Client: The target is a glutaredoxin domain-containing protein from unclassified Theionarchaea.

Target sequence: MNYSLDKYTTHVKGENRGNIVMFTLNSCPWCRKTKQLLNTIGVEYSYVDIDCAAREDRQRLMETLEKWNPACIFPTVVINKDQCISGHNQFRIREALEKHQSTVDKEN

Starting nanobody, numbered sequentially along the chain: QVQLQESGGGLVQAGGSLRLSCVASGRIDDSFKFVWFRQAPGKERKFVAAITGGSTQYAESVKGRFTISRDNAKNTVHLQMNSLKPEDTAVYYCHSIDYRNLESYWGKGTQVTVSS

This is the structural model for those sequences.
């Protein structure tokens, strides 16, 4: 259990299109652009600014990121603990959100 | 501040081998993660292999054929590429992340061309 991830997670309210977690750096312009993209789309998501974590917790957070994205590119967007999008990629992010929107709609 | 320089690319026939090197100009220790990426024309940059301390990870398409290693005394990371295939043709980039301050660095790339 990685309680360090929970401790440093910021939640952003929005439309539920699945579990969206971003690994980010506060100092990273591409991470800010990706947050802006998600905010504009209006989806619910969470993010972890790893550089804002206490030094003793940063290694554990990086190890968690490595499990999803061995390249450790910022930002990393993980959707439903399954799909991983590396870097600020508007096309792939929008494509993934449209795919998950369709899945949620079918359940109702 | 770290600068990365790749070398060892070139033209090789399918089935052949190449060894890429990535030399770092700054001080490097086990807190640095090194990653090889590759990018074929018109395609996205893709992960190839990574080394963090003594731990290694590989893309499935290169497992068993490629080996990443590091020589901290020479501030160098290598990618040994065996049993090369035409689909391995790409520009190969060295990337480094310093886990202490989370700064990252990119090399300029080295071309690898595998002819059938």

Consultant: Every structure and binding effect discussed here is computed, not measured.

Client: The first round makes two substitutions in the nanobody, Q57M and Y99V. What happens?

Consultant: Computed binding goes down sharply. In the parent, Gln57 in CDR2 rests on the target's Pro70, while Tyr99 in CDR3 lies against Met62 and hydrogen-bonds to Glu66 on a target helix. The variant has no reliable pose. Valine lacks tyrosine's reach and hydroxyl, which may matter, but the two effects cannot be separated.

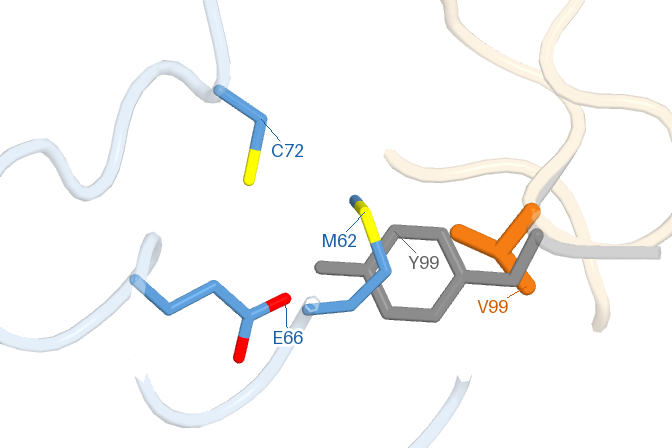
Y99V near the target's Met62, Glu66 and Cys72, with the old side chain gray, the new one orange and target residues blue. The close-ups each come from a single predicted structure, whose polar contacts are dashed; only those that persist from model to model count as bonds in the text.

Client: What about R100Y, in CDR3?

Consultant: It is a poorer predicted binder, with an uncertain placement on the target. Arg100 only grazes the target's Arg58 in the parent, so its contacts do not explain the drop.

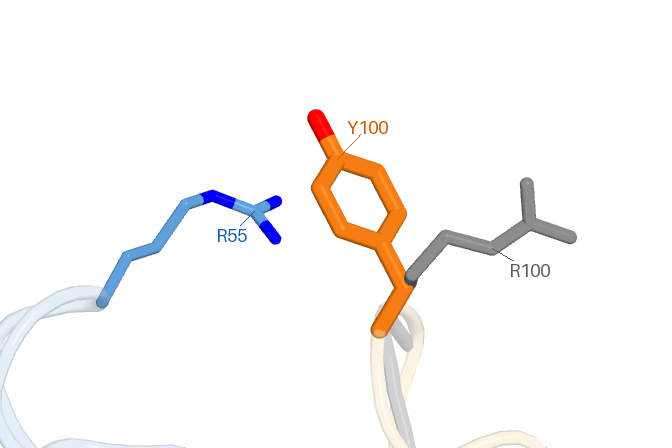
R100Y beside the target's Arg55.

Client: And Y99D?

Consultant: That is predicted to be very damaging, and no dependable complex emerges. Aspartate removes the ring that covers the target's Met62 and puts a negative charge where tyrosine hydrogen-bonds to Glu66. Lost packing and charge repulsion are both plausible causes.

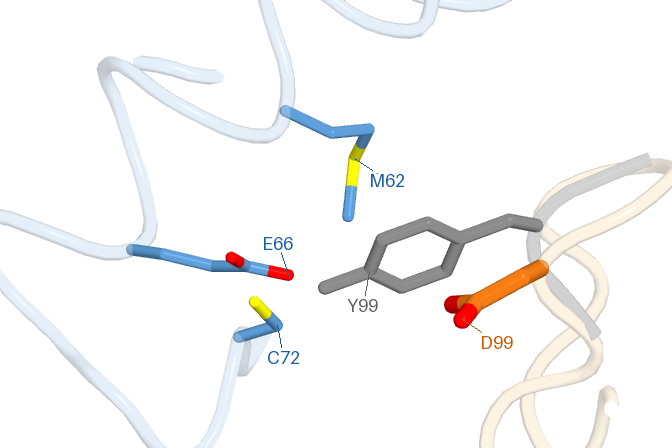
Y99D with the target's Met62, Glu66 and Cys72.

Client: How does L102Y fare?

Consultant: Computed binding falls steeply. Leu102 in CDR3 nestles among the target's Leu25, Ile50, Asp51 and Met62, a mostly hydrophobic patch. Tyrosine may be too bulky or too polar at its tip, though the variant's pose is too uncertain to show which.

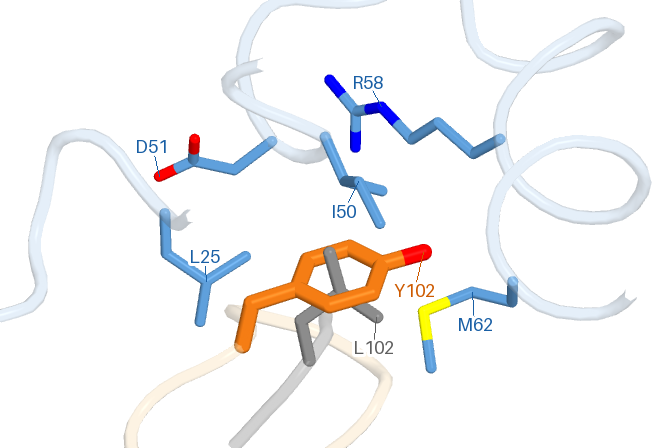
L102Y among the target's Leu25, Ile50, Asp51, Arg58 and Met62.

Client: What does I97R do?

Consultant: It makes a much better predicted binder and becomes the parent. Ile97 in CDR3 touches the target's Cys72, whereas arginine lies against Phe74 in the same loop. Its longer side chain probably supplies the reach, and a positive guanidinium group can pair favorably with an aromatic ring, although that interaction is an inference.

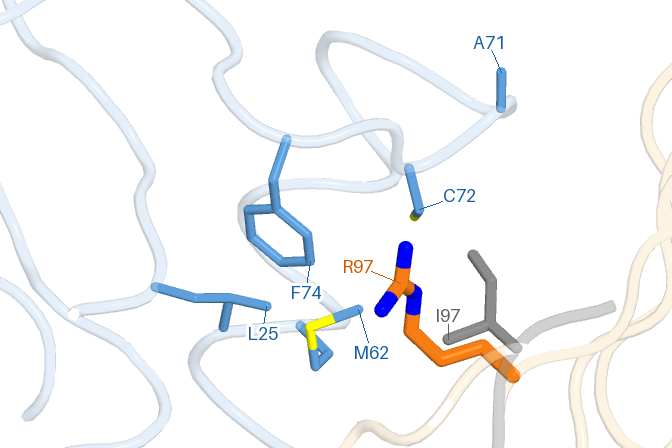
I97R with the target's Leu25, Met62, Ala71, Cys72 and Phe74.

Client: On that parent, what about R100Y together with L102F?

Consultant: Computed binding goes down. Tyr100 settles against the target's Arg55, which Arg100 only brushes, and Phe102 keeps leucine's partners while adding Arg58. However, the nanobody's Tyr99 stops packing against the target's Glu66. The new rings may nudge CDR3 out of its fit, but neither can be blamed individually.

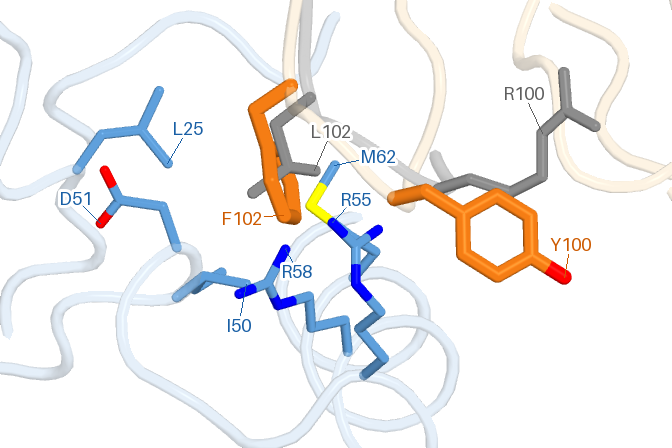
L102F and R100Y with the target's Leu25, Ile50, Asp51, Arg55, Arg58 and Met62.

Client: And T52N with L102I?

Consultant: The pair is predicted to be severely damaging, leaving no trustworthy pose. Thr52 in CDR2 hydrogen-bonds to the target's Glu66, and asparagine may not reproduce that geometry. Isoleucine is hydrophobic like Leu102 but branches closer to the backbone, so it may fit the patch around the target's Ile50 less well. Either could be responsible.

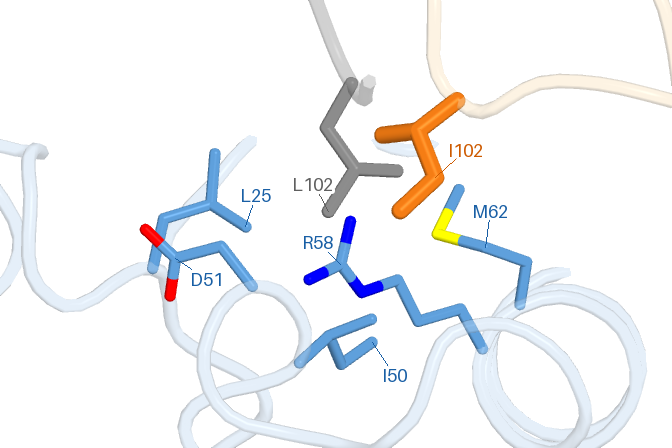
L102I among the target's Leu25, Ile50, Asp51, Arg58 and Met62.

Client: What happens with L102N alone?

Consultant: The variant is a far poorer predicted binder, without a well-defined complex. Asparagine is near leucine in size, but its amide would face the target's Leu25, Ile50 and Met62, whose side chains offer little hydrogen bonding. That suggests the site needs hydrophobic character as well as the proper size.

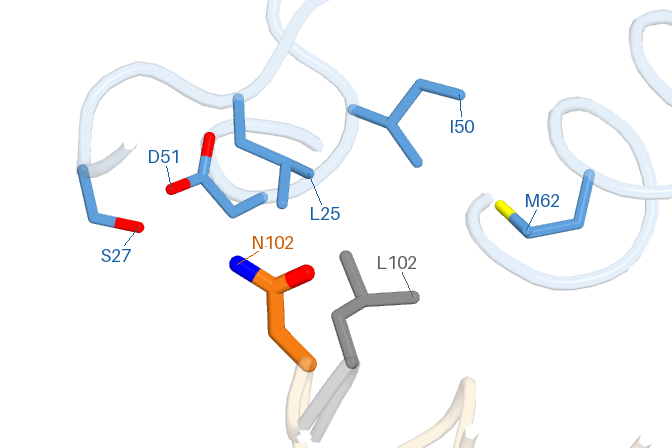
L102N, overlaid on the parent's pose, with the target's Leu25, Ser27, Ile50, Asp51 and Met62.

Client: How does Y99D do now that the parent carries Arg97?

Consultant: Computed binding again drops sharply, and the pose becomes unreliable. In this parent, Tyr99 lies against the target's Met62 and Glu66 and hydrogen-bonds to the latter. Arg97 apparently cannot make up for a short, acidic residue there.

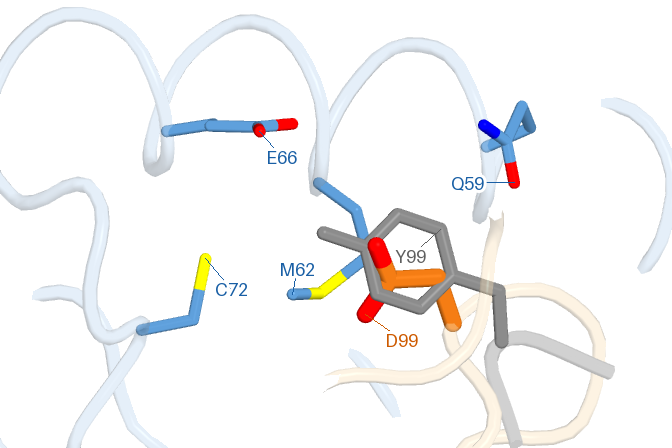
Y99D with the target's Gln59, Met62, Glu66 and Cys72.

Client: What about Q57W plus N101D?

Consultant: Computed binding goes up, and both are carried into the new parent. Trp57 keeps glutamine's contact with the target's Pro70 and extends to Glu66. In CDR3, Asn101 has no lasting target contact, while Asp101 skims the target's Arg55 and Arg58, and neighboring Leu102 now also meets Arg58. A broad ring on proline and an acid near arginines both make chemical sense, so the credit stays with the pair.

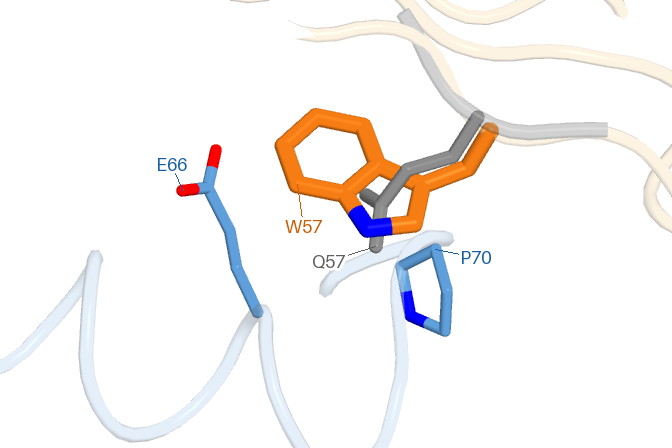
Q57W beside the target's Glu66 and Pro70.

Client: Next, R97D with L102Y?

Consultant: Together they are predicted to be highly damaging, and the complex is unresolved. Aspartate reverses Arg97's charge and is probably too short to reach the target's Phe74. Tyrosine replaces the leucine lodged against the target's Ile50, Asp51, Arg58 and Met62. L102Y is already costly alone in an earlier parent, so this says little about Asp97 itself.

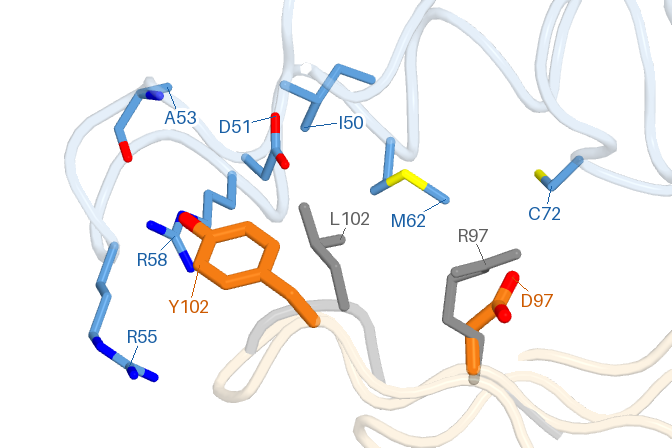
L102Y and R97D, overlaid on the parent's pose, with the target's Ile50, Asp51, Arg55, Arg58, Met62 and Cys72.

Client: And K33R, in CDR1?

Consultant: It gives a poorer predicted binder. Lys33 forms a salt bridge with the target's Glu66, hydrogen-bonds to the backbone of Pro70 and touches Cys72. Arginine retains all of this and also presses against Glu66 and Pro70, so the contacts do not account for the decline.

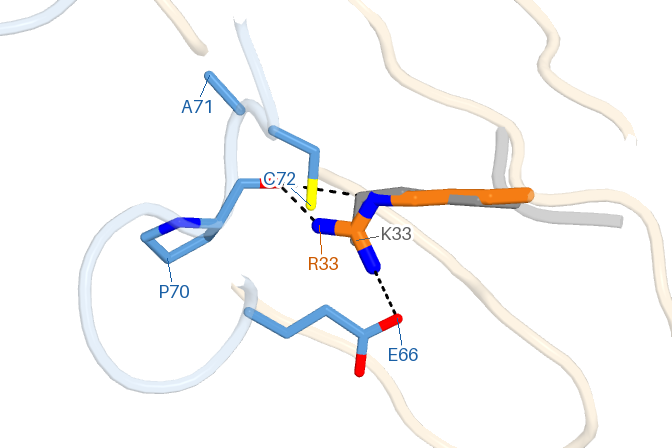
K33R with the target's Glu66, Pro70, Ala71 and Cys72.

Client: What does R100Y do in the current parent?

Consultant: Here it is predicted to be tolerated, with essentially no change, and the parent stays. Arg100 hydrogen-bonds through its backbone to the target's Arg58. Tyrosine keeps that bond and adds packing on Arg55. A backbone interaction can survive a side-chain swap, which may explain the tolerance here, though the cost in the starting design shows that context matters.

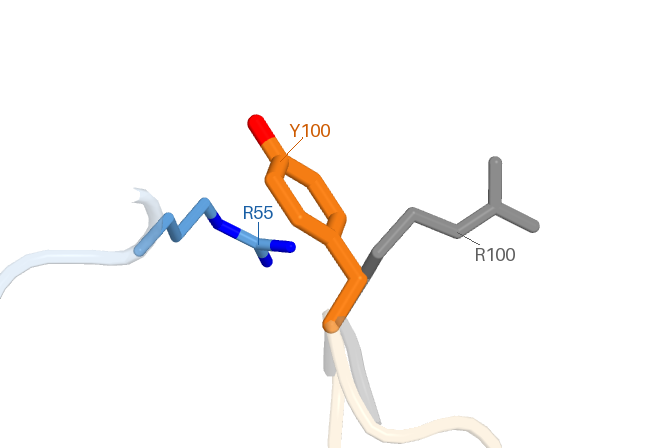
R100Y next to the target's Arg55.

Client: How about T52K?

Consultant: It is predicted to be advantageous, and Lys52 joins the parent. Threonine's hydrogen bond to the target's Glu66 disappears, and lysine only brushes Gln59 and Glu66. Such light contact does not explain the gain, though a positive charge near Glu66 could help without forming a steady salt bridge.

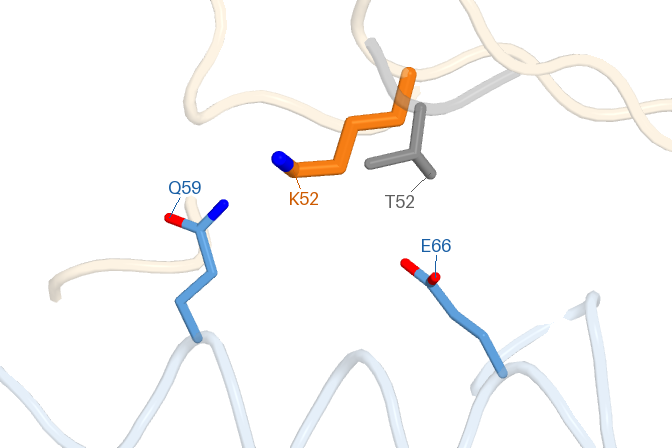
T52K near the target's Gln59 and Glu66.

Client: With Lys52 in place, what does K33R do?

Consultant: Computed binding is about level, so the parent keeps Lys33. Arginine again preserves the links to the target's Glu66, Pro70 and Cys72 and adds packing, while the nanobody's Leu102 loses touch with the target's Arg58. Both basic residues can make the salt bridge, but the larger offers no predicted advantage in either parent.

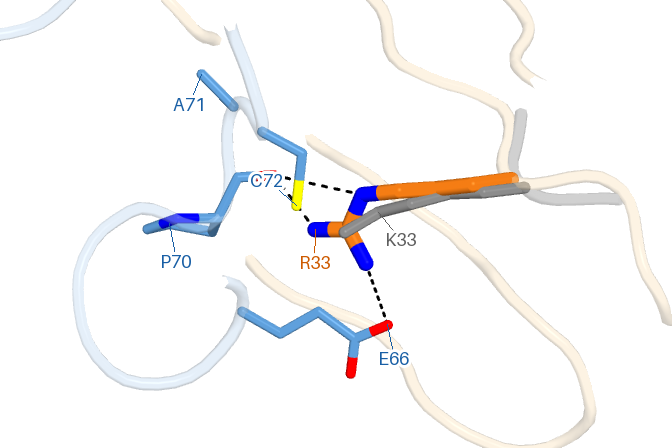
K33R beside the target's Glu66, Pro70, Ala71 and Cys72.

Client: What about R97P?

Consultant: Computed binding plunges, and no pose can be trusted. Proline probably cannot reach the target's Phe74 as Arg97 does. It also constrains the backbone and removes an amide hydrogen, so it may distort the base of CDR3.

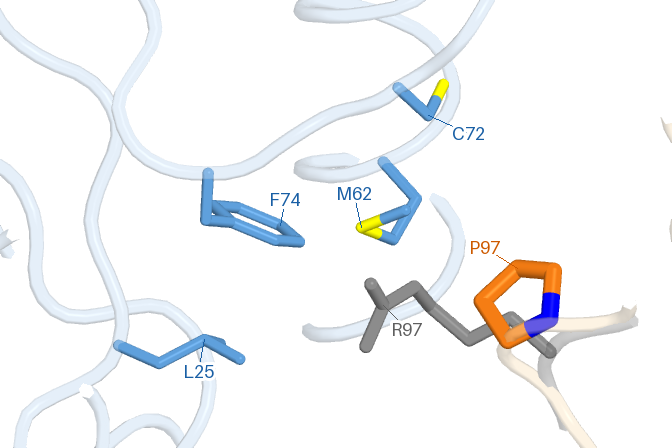
R97P, overlaid on the parent's pose, with the target's Leu25, Met62, Cys72 and Phe74.

Client: And K52L?

Consultant: That is a much poorer predicted binder. Lys52 lightly touches the target's Gln59 and Glu66, and leucine grazes only Glu66, a small change for so large an effect. Perhaps this spot beside an acid favors a hydrogen-bond donor or a positive charge, which threonine and lysine provide and leucine cannot.

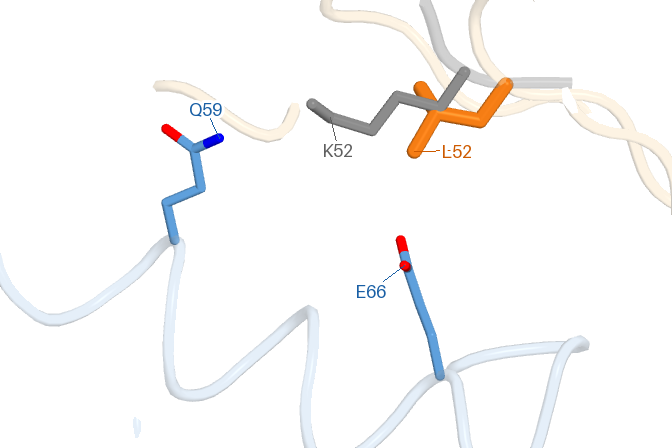
K52L near the target's Gln59 and Glu66.

Client: How do R97Q and L102R fare together?

Consultant: They are predicted to be very damaging, with no credible placement on the target. Glutamine is shorter than Arg97 and offers no charge to the target's Phe74. Arginine in place of Leu102 would bring a charge into the patch of Leu25, Ile50 and Met62, close to Arg58 as well as Asp51. Their separate contributions are unknown.

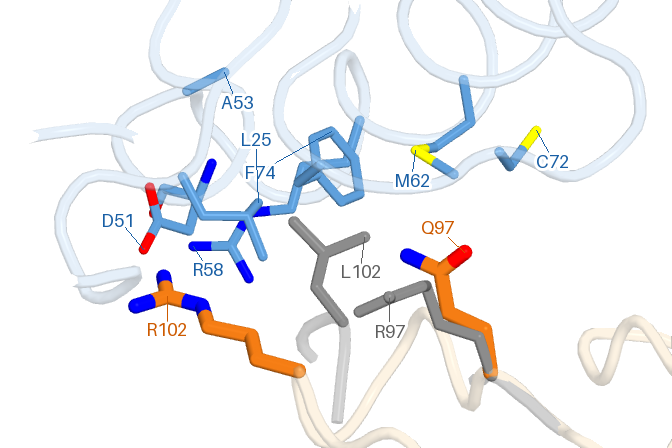
L102R and R97Q, overlaid on the parent's pose, with the target's Leu25, Asp51, Arg58, Met62, Cys72 and Phe74.

Client: Which design comes out best overall?

Consultant: The one carrying T52K, Q57W, I97R and N101D. It is a far better predicted binder than the start, and its interface is modelled with confidence.

Final sequence: QVQLQESGGGLVQAGGSLRLSCVASGRIDDSFKFVWFRQAPGKERKFVAAIKGGSTWYAESVKGRFTISRDNAKNTVHLQMNSLKPEDTAVYYCHSRDYRDLESYWGKGTQVTVSS

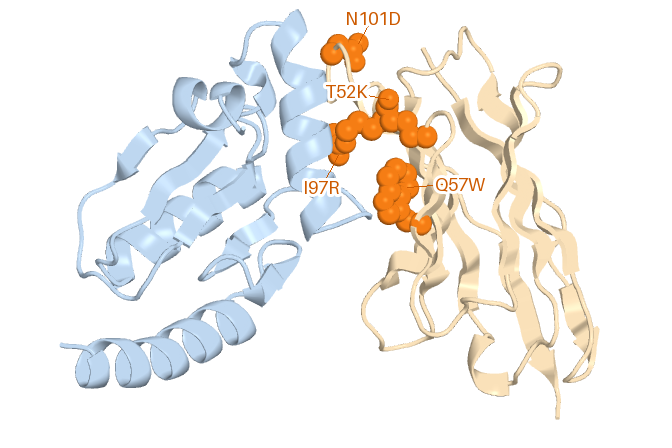
The final complex, with the target pale blue, the nanobody pale orange and side chains that differ from the start as orange spheres.

Client: So what does this target want from a binder?

Consultant: The predictions favor a nanobody that grips both the helical surface around the target's Met62 and Glu66 and the loop from Pro70 to Phe74. In CDR3, that means Arg97 reaching Phe74, Tyr99 covering Met62 and hydrogen-bonding to Glu66, and a compact, hydrophobic Leu102 against Leu25, Ile50 and Met62. Position 100 contributes through its backbone, which bonds to the target's Arg55 and Arg58.

Around the target's Glu66, they favor positive charge, with the nanobody's Lys33 making the salt bridge and Lys52 nearby. Trp57 on the target's Pro70 and Asp101 near its arginines are supported as a pair. The framework's Phe37 and Phe47 cover the target loop from Pro70 to Ile73, though neither is varied.

The predictions argue against aspartate at nanobody position 99, proline at 97, leucine at 52, and tyrosine or asparagine at 102. The other replacements at 102 also lose ground, but only alongside a second substitution. Extra contact alone is a poor guide, since Arg33 and Tyr100 both add packing without raising computed binding.